A single tyrosine on a helix dominates the site considered here, and much of the binder's central surface gathers around it. The target is a CobB/CobQ-like glutamine amidotransferase domain-containing protein from Mogibacterium, and the binder is a nanobody. Every structure and outcome below is computed: a structure prediction model's view of the interface settles each call, not a laboratory assay. Residues are numbered sequentially along each chain.

Target sequence: MNKLNITWCWPDILNLHGDRGNVMALVRIAEKMGLEAEVHKVVNFGDEIDLDNTDILLLNPGEFKSCEYIVNAFSRIKEDLDDYIYRGGVILAVGTTGASFGKTIRKLDGTAVTGLGYLDMECRERDSIVGDDLICKMRETGFDLNGSQIQVMDTFLNGDIALGDVEYGYGNCSYEDRREGARTENLIFTNMLGPVLVKNPWLAQELILWAMSSKGVMNLLKPDEGEFELERKSLECVRRYNQTKQNK

Starting binder sequence: QVQLVESGGGSVQAGGSLRLSCAASGVTDSIKIMGWFRQAPGKQREFVAAIRLKTGKTYYADSVKGRFTITRDNAKNTMYLQMDSLKPEDTAVYYCNALSRRDGGIRKRYWGQGTQVTVSS

Co-folded model of the target and the binder:
């Protein structure tokens, strides 16, 4: 049986919004695809991260201050992380943790931290929180994605690297910019919460397909079309509700 | 600039062997990792194998592990992929790729033009 190795980064630190559902969604959907899912927790920032036994690297949202610790942890293994991304390894960074993969992390006090630099973007700490629903169309896949935002940072993209285009919500940095998240290779960043993979199981399935494709495993079982019917109905309800509010 | 030229593709029967070559020219001293990707008609490009040039560390897709071997010849700036026990599923265009990284974190990928590998049953 083919295995899916999920490295769950710092689950007790990166759990700001109850995001444990993201790893559960990956495990559940991998099993429906005929895979044996294994979850490997990395508990402390000083602990070893075994990228050679990782198919999906998962970073849930944490406090903004955690971004610098994430940068430091991955900087110790930067060559291995470079190789991981080169060979198609999957990274999902949700919320604030996406900032660690950008070029610049700018704090409220005016100081800046150099990020890992994979995404050509700057993230700036906000002095206020933006809360809203978020609906976007994912680029290249065409998926409709939905969830919520509780944002403590703005993201400014340099170039055409957005994960998706906003239908409703704030997205990266304003209601006017209409861009959400960022992507390079199989590394994706999204501001979307809910948990994002619970709300959007087609995204979880897609990440698993990317991971297994990078391993050369191409013939996976696909869940029935009706498997995600409740999630699709939920999306349509949120979409209708927000259309009656005259787009924010 | 870096240019990559693949060679060694062709047609073989299942169970046969081929050896692909990728010659790198131009500003090659900034290359950190080289590898092979492949794309069958109507499918996404997929990773095959890679070698980190500084240390010689190798990576293989599970589908080719034990059958394919990636090596390099630093004197010739050439990377090789030995493909043994070929299967019809290995049929694809094979692309050489190099990732360059300069001071300041700028990453740049270079692609070859591809070489066809066809494995008949």
């Amino acid at each position: 049986m083919n295995k899916l190795n999920i490295t769950w980064c710092w689950p007790d630190i990166l759990n700001l919004h109850g995001d444990r559902g993201n790893v559960m969604a990956l495990v559940r959907i991998a099993e429906k695809m005929g895979l044996e899912a294994e979850v490997h927790k990395v508990v402390n920032f000083g602990d070893e991260i075994d990228l050679d036994n990782t198919d999906i690297l998962l970073l849930n949202p944490g406090e903004f201050k955690s971004c610098e610790y994430i940068v430091n942890a991955f900087s110790r293994i930067k060559e291995d992380l470079d190789d991981y991304i080169y060979r198609g390894g999957v990274i999902l960074a949700v919320g604030t943790t996406g900032a660690s993969f950008g070029k610049t992390i700018r704090k409220l006090d005016g100081t800046a931290v150099t990020g890992l630099g994979y995404l050509d973007m700057e993230c700036r700490e906000r002095d206020s929180i933006v809360g809203d629903d978020l609906i976007c169309k994912m680029r290249e896949t065409g998926f409709d994605l939905n969830g919520s935002q509780i944002q403590v940072m703005d993201t400014f993209l340099n170039g055409d690297i957005a994960l998706g285009d906003v239908e409703y919500g704030y997205g990266n940095c304003s209601y006017e910019d209409r861009r959400e998240g960022a992507r390079t290779e199989n590394l994706i960043f999204t501001n979307m919460l809910g948990p994002v993979l619970v709300k959007n199981p087609w995204l979880a399935q897609e990440l698993i397909l990317w991971a297994m494709s990078s391993k050369g495993v191409m013939n996976l079982l696909k869940p029935d079309e009706g498997e995600f019917e409740l999630e699709r109905k939920s999306l349509e309800c949120v979409r209708r509700y927000n259309q009656t509010k005259q787009n924010k | 600039q870096v240019q990559l030229v693949e060679s060694g593709g062709g047609s073989v029967q299942a169970g046969g062997s081929l050896r692909l070559s990728c010659a790198a020219s131009g500003v090659t001293d900034s290359i950190k990792i080289m590898g092979w990707f492949r794309q069958a008609p109507g499918k996404q490009r997929e990773f095959v194998a890679a070698i980190r040039l500084k240390t010689g560390k190798t990576y293989y897709a599970d589908s080719v592990k034990g059958r394919f071997t990636i090596t390099r010849d630093n004197a010739k700036n050439t990377m090789y992929l030995q493909m043994d026990s070929l299967k019809p599923e290995d049929t694809a265009v094979y692309y050489c790729n190099a990732l360059s990284r300069r001071d300041g974190g700028i990453r740049k990928r270079y692609w070859g033009q591809g070489t066809q590998v066809t494995v008949s049953s």

The tyrosine is the target's Tyr86. In the starting model, the binder's Ile33, Phe37, Ala50, Asn97 and Leu99 pack against it, and Gly35 reaches it with a backbone hydrogen bond. Around it the target is strongly acidic: Glu79, Asp80, Asp82 and Asp83 face the binder's Arg52, Lys57 and Arg101. Further out, the target's Lys103 and Tyr118 lie near CDR3, and its Lys215 pairs with the binder's Asp62.

## Candidate 1: M34T and G104D

M34T in CDR1 and G104D in CDR3 of the binder are together predicted to strengthen binding to the target, and both enter the working design. Thr34 touches Tyr86 as lightly as Met34 did. Gly104 has no lasting contact, whereas Asp104 comes loosely near the target's Lys103. That opposite charge may help, though the pair was not separated. Binder Lys43 also gains a hydrogen bond to Asn219.

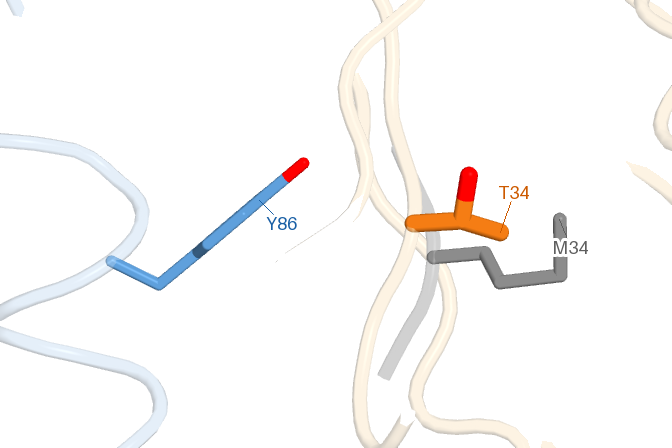
M34T beside the target's Tyr86, with the old side chain in gray, the new one in orange and the target in blue. Throughout, dashed lines are the polar contacts of just the one model drawn; the text goes by what most predictions agree on, which may be fewer bonds.

## Candidate 2: R107L

With R107L applied in CDR3, binding to the target is presumably enhanced, and the change joins the working design. Arg107 packs on the target's Tyr118; Leu107 keeps that contact and adds Asp82. An uncharged, greasy side chain probably suits the aromatic ring better. Elsewhere, the binder's Lys54 gains a salt bridge with Glu79 and Phe47 packs on Tyr86, while Lys43 and Arg45 lose hydrogen bonds to Asn219 and Ser213.

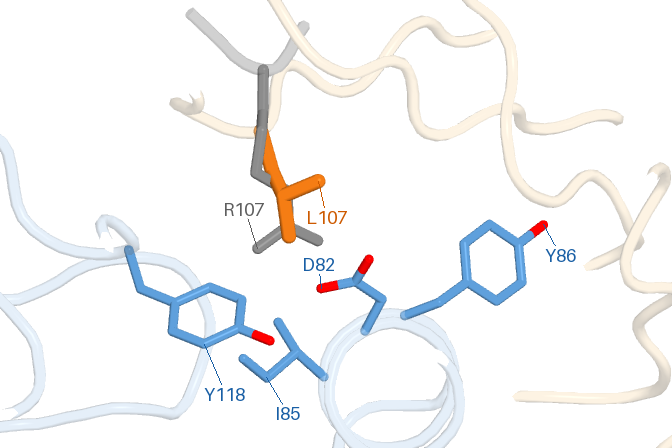
R107L shown with the target's Asp82, Ile85, Tyr86 and Tyr118.

## Candidate 3: R52I, Y59F and N97D

The verdict on R52I, Y59F and N97D together is reduced binding, as predicted, so the working design stands. Arg52, in CDR2, forms salt bridges with the target's Glu79, Asp80 and Asp83; Ile52 only grazes Asp83. Phe59 loses Tyr59's hydrogen bond to Asp83 and most of its packing there and on Arg87. In CDR3, Asp97 trades Asn97's backbone hydrogen bond to Tyr86 for one from its side chain. Losing positive charge opposite an acidic patch is the likeliest cost, but the three changes cannot be told apart.

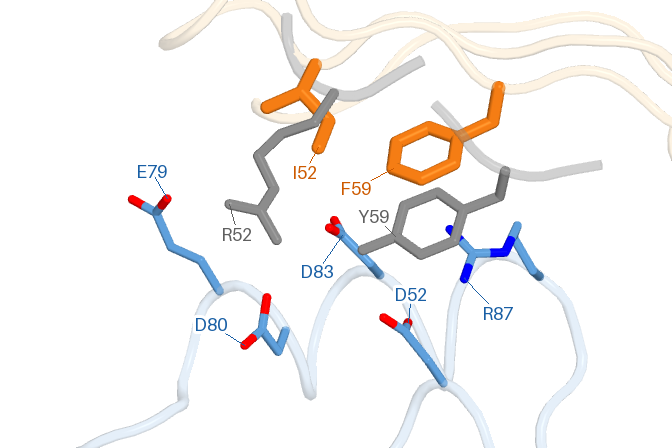
R52I and Y59F with the target's Asp52, Glu79, Asp80, Asp83 and Arg87.

## Candidate 4: G35Y, R52E and Y59F

As a result of G35Y, R52E and Y59F, a large share of the affinity toward the target is predicted to be lost, and the working design is kept. The model cannot settle on a placement for this variant, so there are no new contacts to read. What is at stake is Gly35's backbone hydrogen bond to Tyr86, Arg52's salt bridges and Tyr59's hydrogen bond to Asp83. Glu52 would probably be repelled by the target's acidic residues, though its share of the loss is unknown.

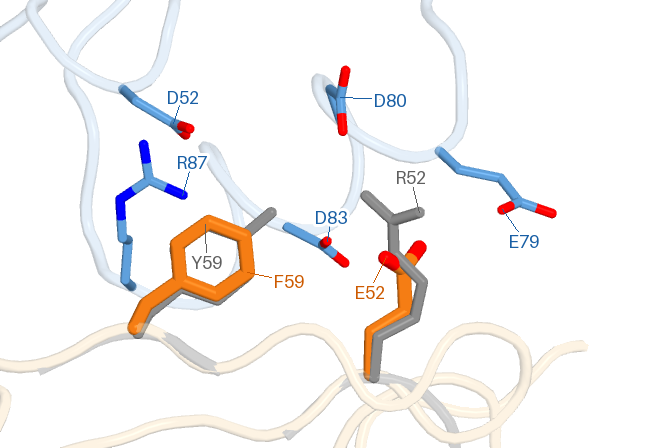
R52E and Y59F laid onto the earlier design's pose, with the target's Asp52, Glu79, Asp80, Asp83 and Arg87.

## Candidate 5: T34Y and L107I

From what the model says, T34Y and L107I together likely diminish binding, and neither is carried forward. Tyr34 makes no more of Tyr86 than Thr34 does. Ile107 still packs on the target's Tyr118 but gives up Asp82. Some contacts are gained: binder Ile33 packs on Asp82, and Asn97 and Arg101 form hydrogen bonds to Tyr86 and Tyr118. The contact changes therefore point both ways and do not explain the result.

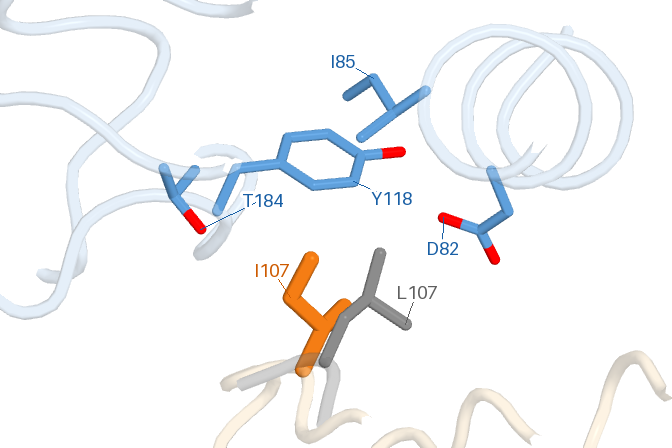
L107I with the target's Asp82, Ile85, Tyr118 and Thr184.

## Candidate 6: N97F

N97F in CDR3 is predicted to weaken binding to the target severely, and the working design keeps Asn97. Asn97 packs on Tyr86 and holds it with a backbone hydrogen bond; Phe97 loses that bond and merely brushes the ring. Gly35's backbone hydrogen bond to Tyr86 goes too, as does the packing of Ile33 and Phe37 there. Phenylalanine is probably too bulky for this spot. A new salt bridge from binder Lys32 to Glu79 does not make up for it.

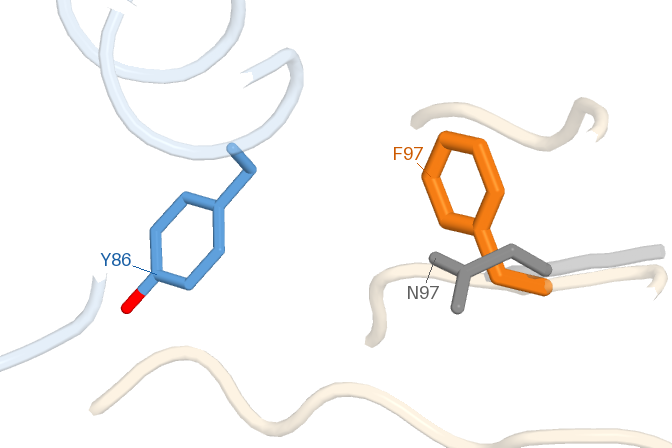
N97F beside the target's Tyr86.

## Candidate 7: D104Y

With D104Y applied in CDR3, binding to the target is presumably reduced, so Asp104 stays. In the working design Asp104 packs on the target's Lys103 and forms a salt bridge with it, despite sitting near the like-charged Asp120. Tyr104 touches Lys103 only loosely. The lost charge pairing is the probable reason, and new framework packing by Ala61 on Lys215 and Ser63 on Gly216 does not offset it.

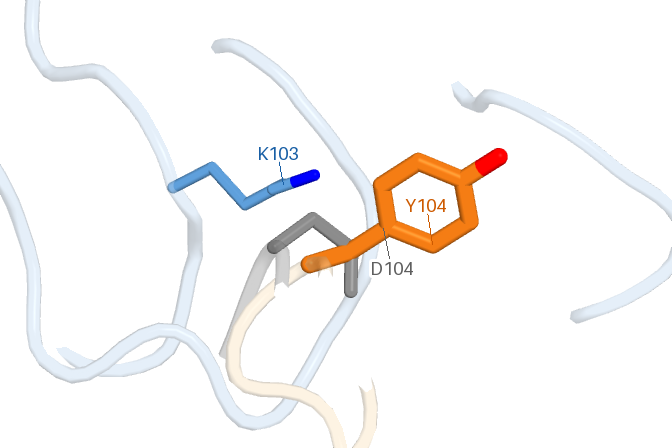
D104Y beside the target's Lys103.

## Candidate 8: I33L, K54S and D104N

The verdict on I33L, K54S and D104N is reduced binding, again a prediction, and the working design is unchanged. Leu33 still packs on Asp83 and Tyr86, as Ile33 does. Ser54, however, loses Lys54's salt bridge with Glu79, and Asn104 loses Asp104's with Lys103. Two missing charge pairs are a reasonable explanation, though the set does not show which matters more.

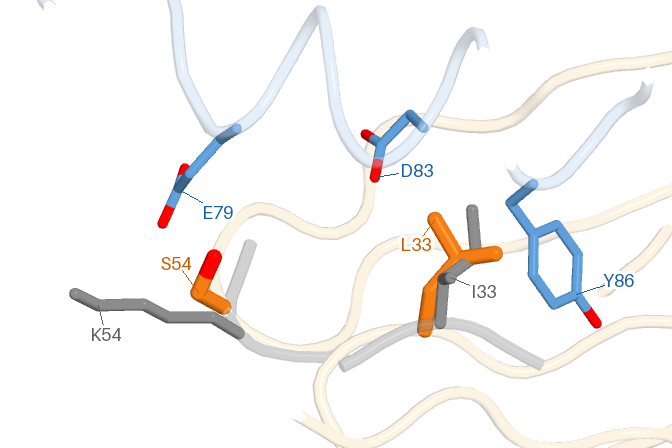
I33L and K54S with the target's Glu79, Asp83 and Tyr86.

## Candidate 9: I33Q and K57T

As a result of I33Q and K57T, affinity toward the target is predicted to be lost by a wide margin; both are dropped. Gln33 keeps Ile33's packing on Asp83 and Tyr86 and even adds a hydrogen bond to Asp83. Thr57, in CDR2, has no lasting contact, where Lys57 forms salt bridges with the target's Asp52 and Asp80. That lost positive charge probably hurts, but a polar side chain at position 33 may contribute as well.

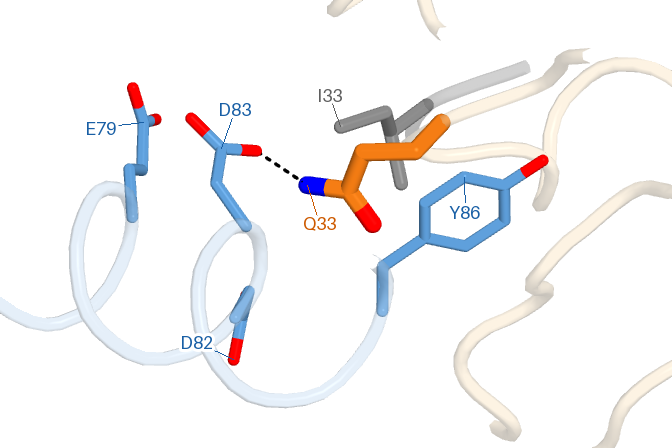
I33Q with the target's Glu79, Asp82, Asp83 and Tyr86.

## Candidate 10: L99M, D103S and I106L

From what the model says, L99M, D103S and I106L, all in CDR3, likely enhance binding together, and all three enter the working design. Met99 packs on Tyr86 as Leu99 did, and Leu106 keeps Ile106's packing on Lys103 and Asp120. Neither Asp103 nor Ser103 has a lasting contact. Asn97 adds a side-chain hydrogen bond to Tyr86, while Gln44 loses one to Ser213. Such small shifts only partly account for the gain, and no single change can claim it.

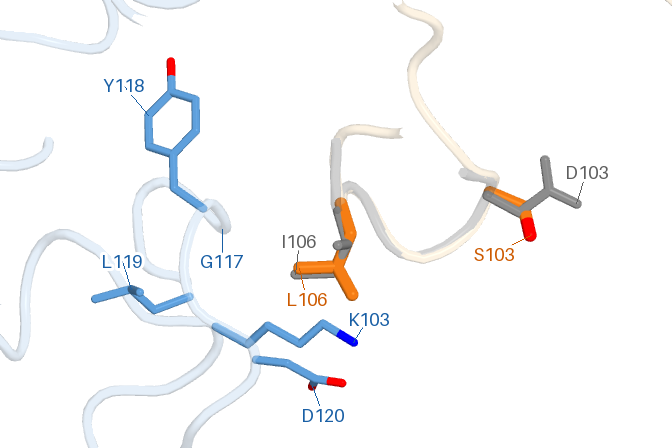
D103S and I106L with the target's Lys103, Gly117, Tyr118, Leu119 and Asp120.

## Candidate 11: I33V, G35H and K54R

I33V and G35H in CDR1, with K54R in CDR2, are predicted to weaken binding to the target heavily, and the working design holds. Arg54 preserves the salt bridge with Glu79. Val33 keeps Tyr86 but loses Asp83. His35 packs on Tyr86, yet Gly35's backbone hydrogen bond is gone, and so is the packing of Phe37 and Ala50 on that ring. The added bulk at position 35 may be displacing its neighbors, though Val33 could share the blame.

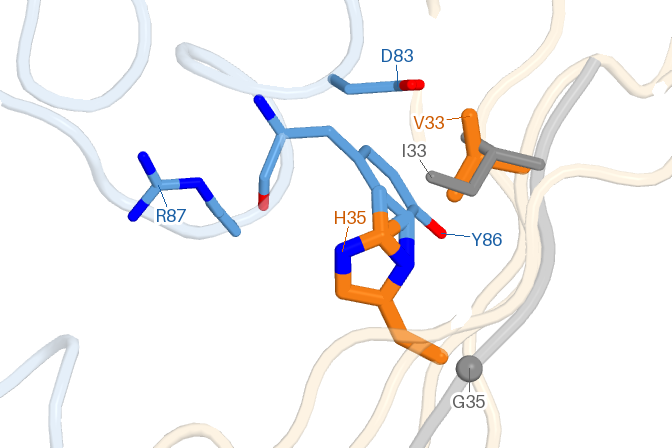
I33V and G35H with the target's Asp83, Tyr86 and Arg87.

## Candidate 12: K108E

With K108E applied in CDR3, binding to the target is presumably maintained, and the working design keeps Lys108. Neither side chain has a lasting contact with the target. Even a full charge reversal probably matters little this far from a partner.

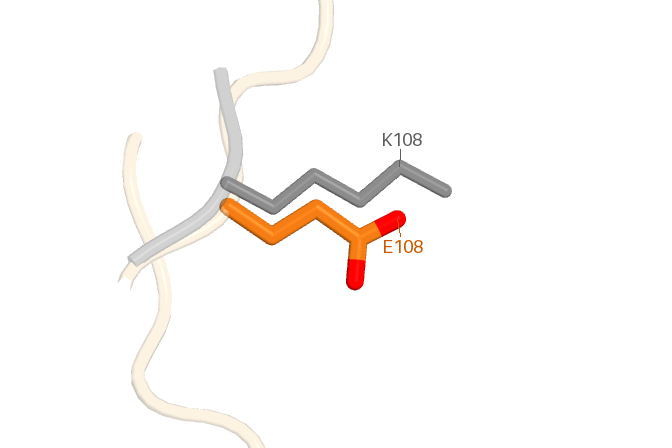
K108E, with no target residue close enough to be drawn.

## Candidate 13: N97L

The verdict on N97L is essentially unchanged binding, by prediction, and Asn97 remains in the working design. Leu97 loses the side-chain hydrogen bond to Tyr86 but keeps the backbone one and the packing. Its greasy surface probably compensates for the lost polar contact. Nearby, Leu107 gives up Asp82 and Arg109 gives up its packing on Tyr86, while Gln44 and Phe47 gain hydrogen bonds to Ser213.

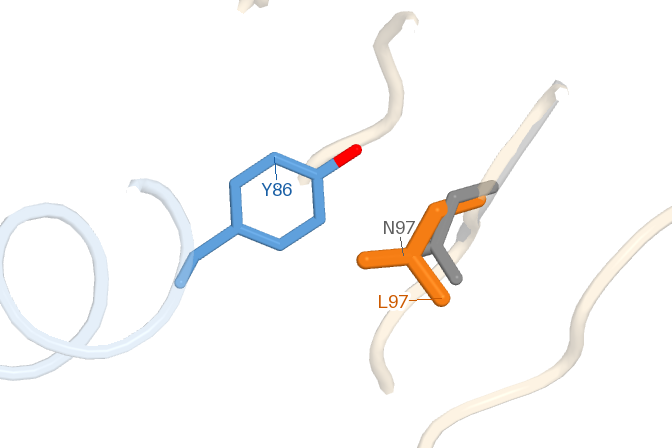
N97L beside the target's Tyr86.

## Candidate 14: G35F and R101N

As a result of G35F and R101N, much of the affinity toward the target is predicted to be lost, and neither is kept. Phe35 packs on Tyr86 and Arg87 but forfeits Gly35's backbone hydrogen bond, and Ile33, Phe37 and Ala50 all lose their packing on Tyr86. In CDR3, Asn101 has no lasting contact, whereas Arg101 forms a salt bridge with Asp82 despite the nearby Lys78. Crowding at 35 and lost charge at 101 are both plausible causes.

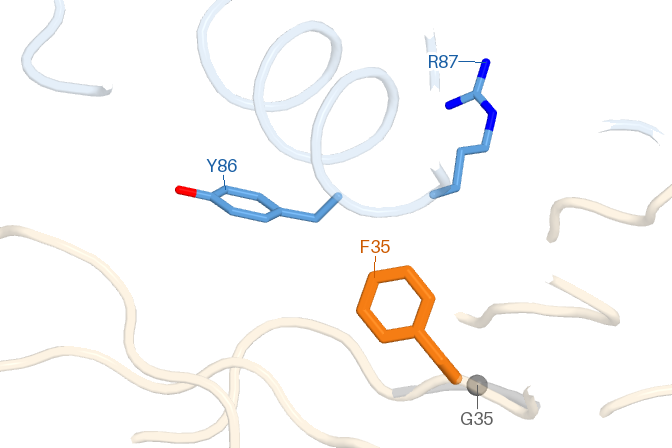
G35F with the target's Tyr86 and Arg87.

## Candidate 15: G35S, M99K and L107V

From what the model says, G35S, M99K and L107V together likely diminish binding drastically, so the working design stays put. The model offers no dependable placement, leaving only the old contacts to consider: Gly35's backbone hydrogen bond to Tyr86, Met99's packing on the same ring, and Leu107's packing on Asp82 and Tyr118. A charged lysine is probably a poor substitute for methionine against an aromatic ring, but the three effects cannot be separated.

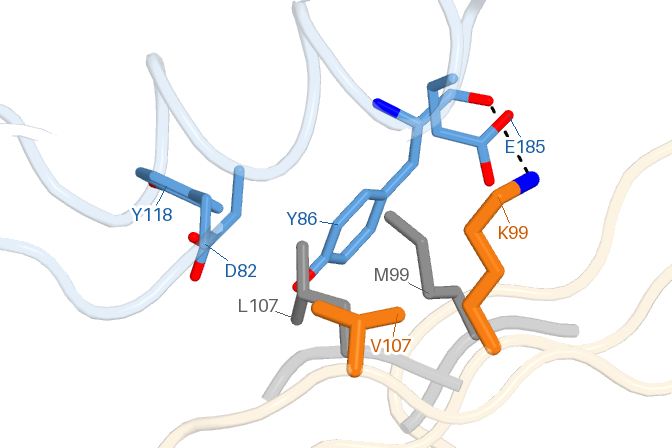
M99K and L107V with the target's Asp82, Tyr86, Tyr118 and Glu185.

## Candidate 16: K54H

K54H in CDR2 is predicted to leave binding to the target about as it is, and the working design retains Lys54. Lys54 forms a salt bridge with the target's Glu79; His54 replaces it with a hydrogen bond. Keeping a polar link to Glu79 may be enough here.

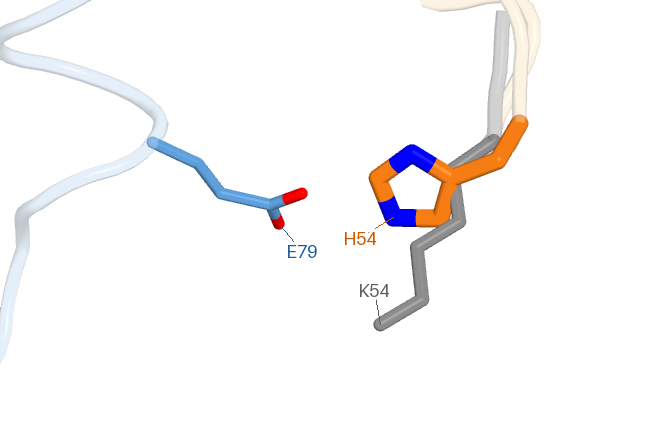
K54H beside the target's Glu79.

## The best design and what the target wants

The best design is the one reached at candidate 10, carrying M34T, L99M, D103S, G104D, I106L and R107L. Its binding is predicted to be far stronger than the starting binder's.

Final binder sequence: QVQLVESGGGSVQAGGSLRLSCAASGVTDSIKITGWFRQAPGKQREFVAAIRLKTGKTYYADSVKGRFTITRDNAKNTMYLQMDSLKPEDTAVYYCNAMSRRSDGLLKRYWGQGTQVTVSS

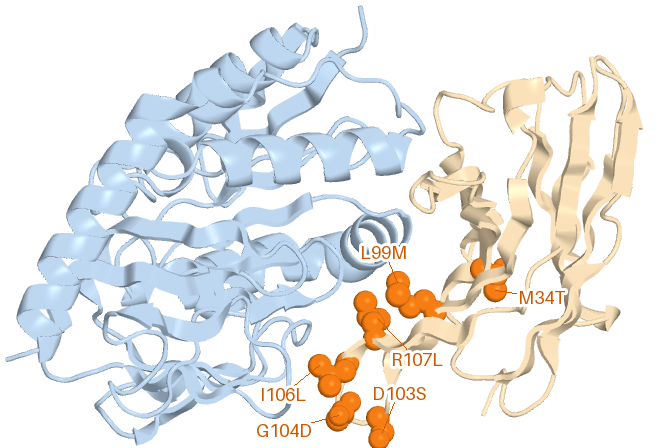
The whole final complex, with the target in pale blue, the binder in pale orange and the side chains that differ from the start as orange spheres.

The predictions favor building around the target's Tyr86. Glycine is the safest choice at binder position 35: tyrosine, histidine, phenylalanine and serine all appear in heavily weakened candidates, though always alongside other changes. Position 97 accepts asparagine or leucine but not phenylalanine. Position 99 favors an uncharged, flexible side chain such as methionine, and isoleucine remains the choice at 33, where every replacement came in a losing combination.

Against the acidic helix, the predictions favor positive charge at 52, 57 and 101, with Tyr59 kept beside them; the evidence for each comes from combined changes. Position 54 is more forgiving, since histidine does about as well as lysine.

Toward the target's Lys103, aspartate at 104 is favored over tyrosine, and probably over asparagine. Leucine at 107 is favored over arginine beside Tyr118, while isoleucine and valine there are clouded by their companions. Position 108 offers little to gain. Above all, avoid bulk at 35, phenylalanine at 97, and the loss of charges that already have a partner.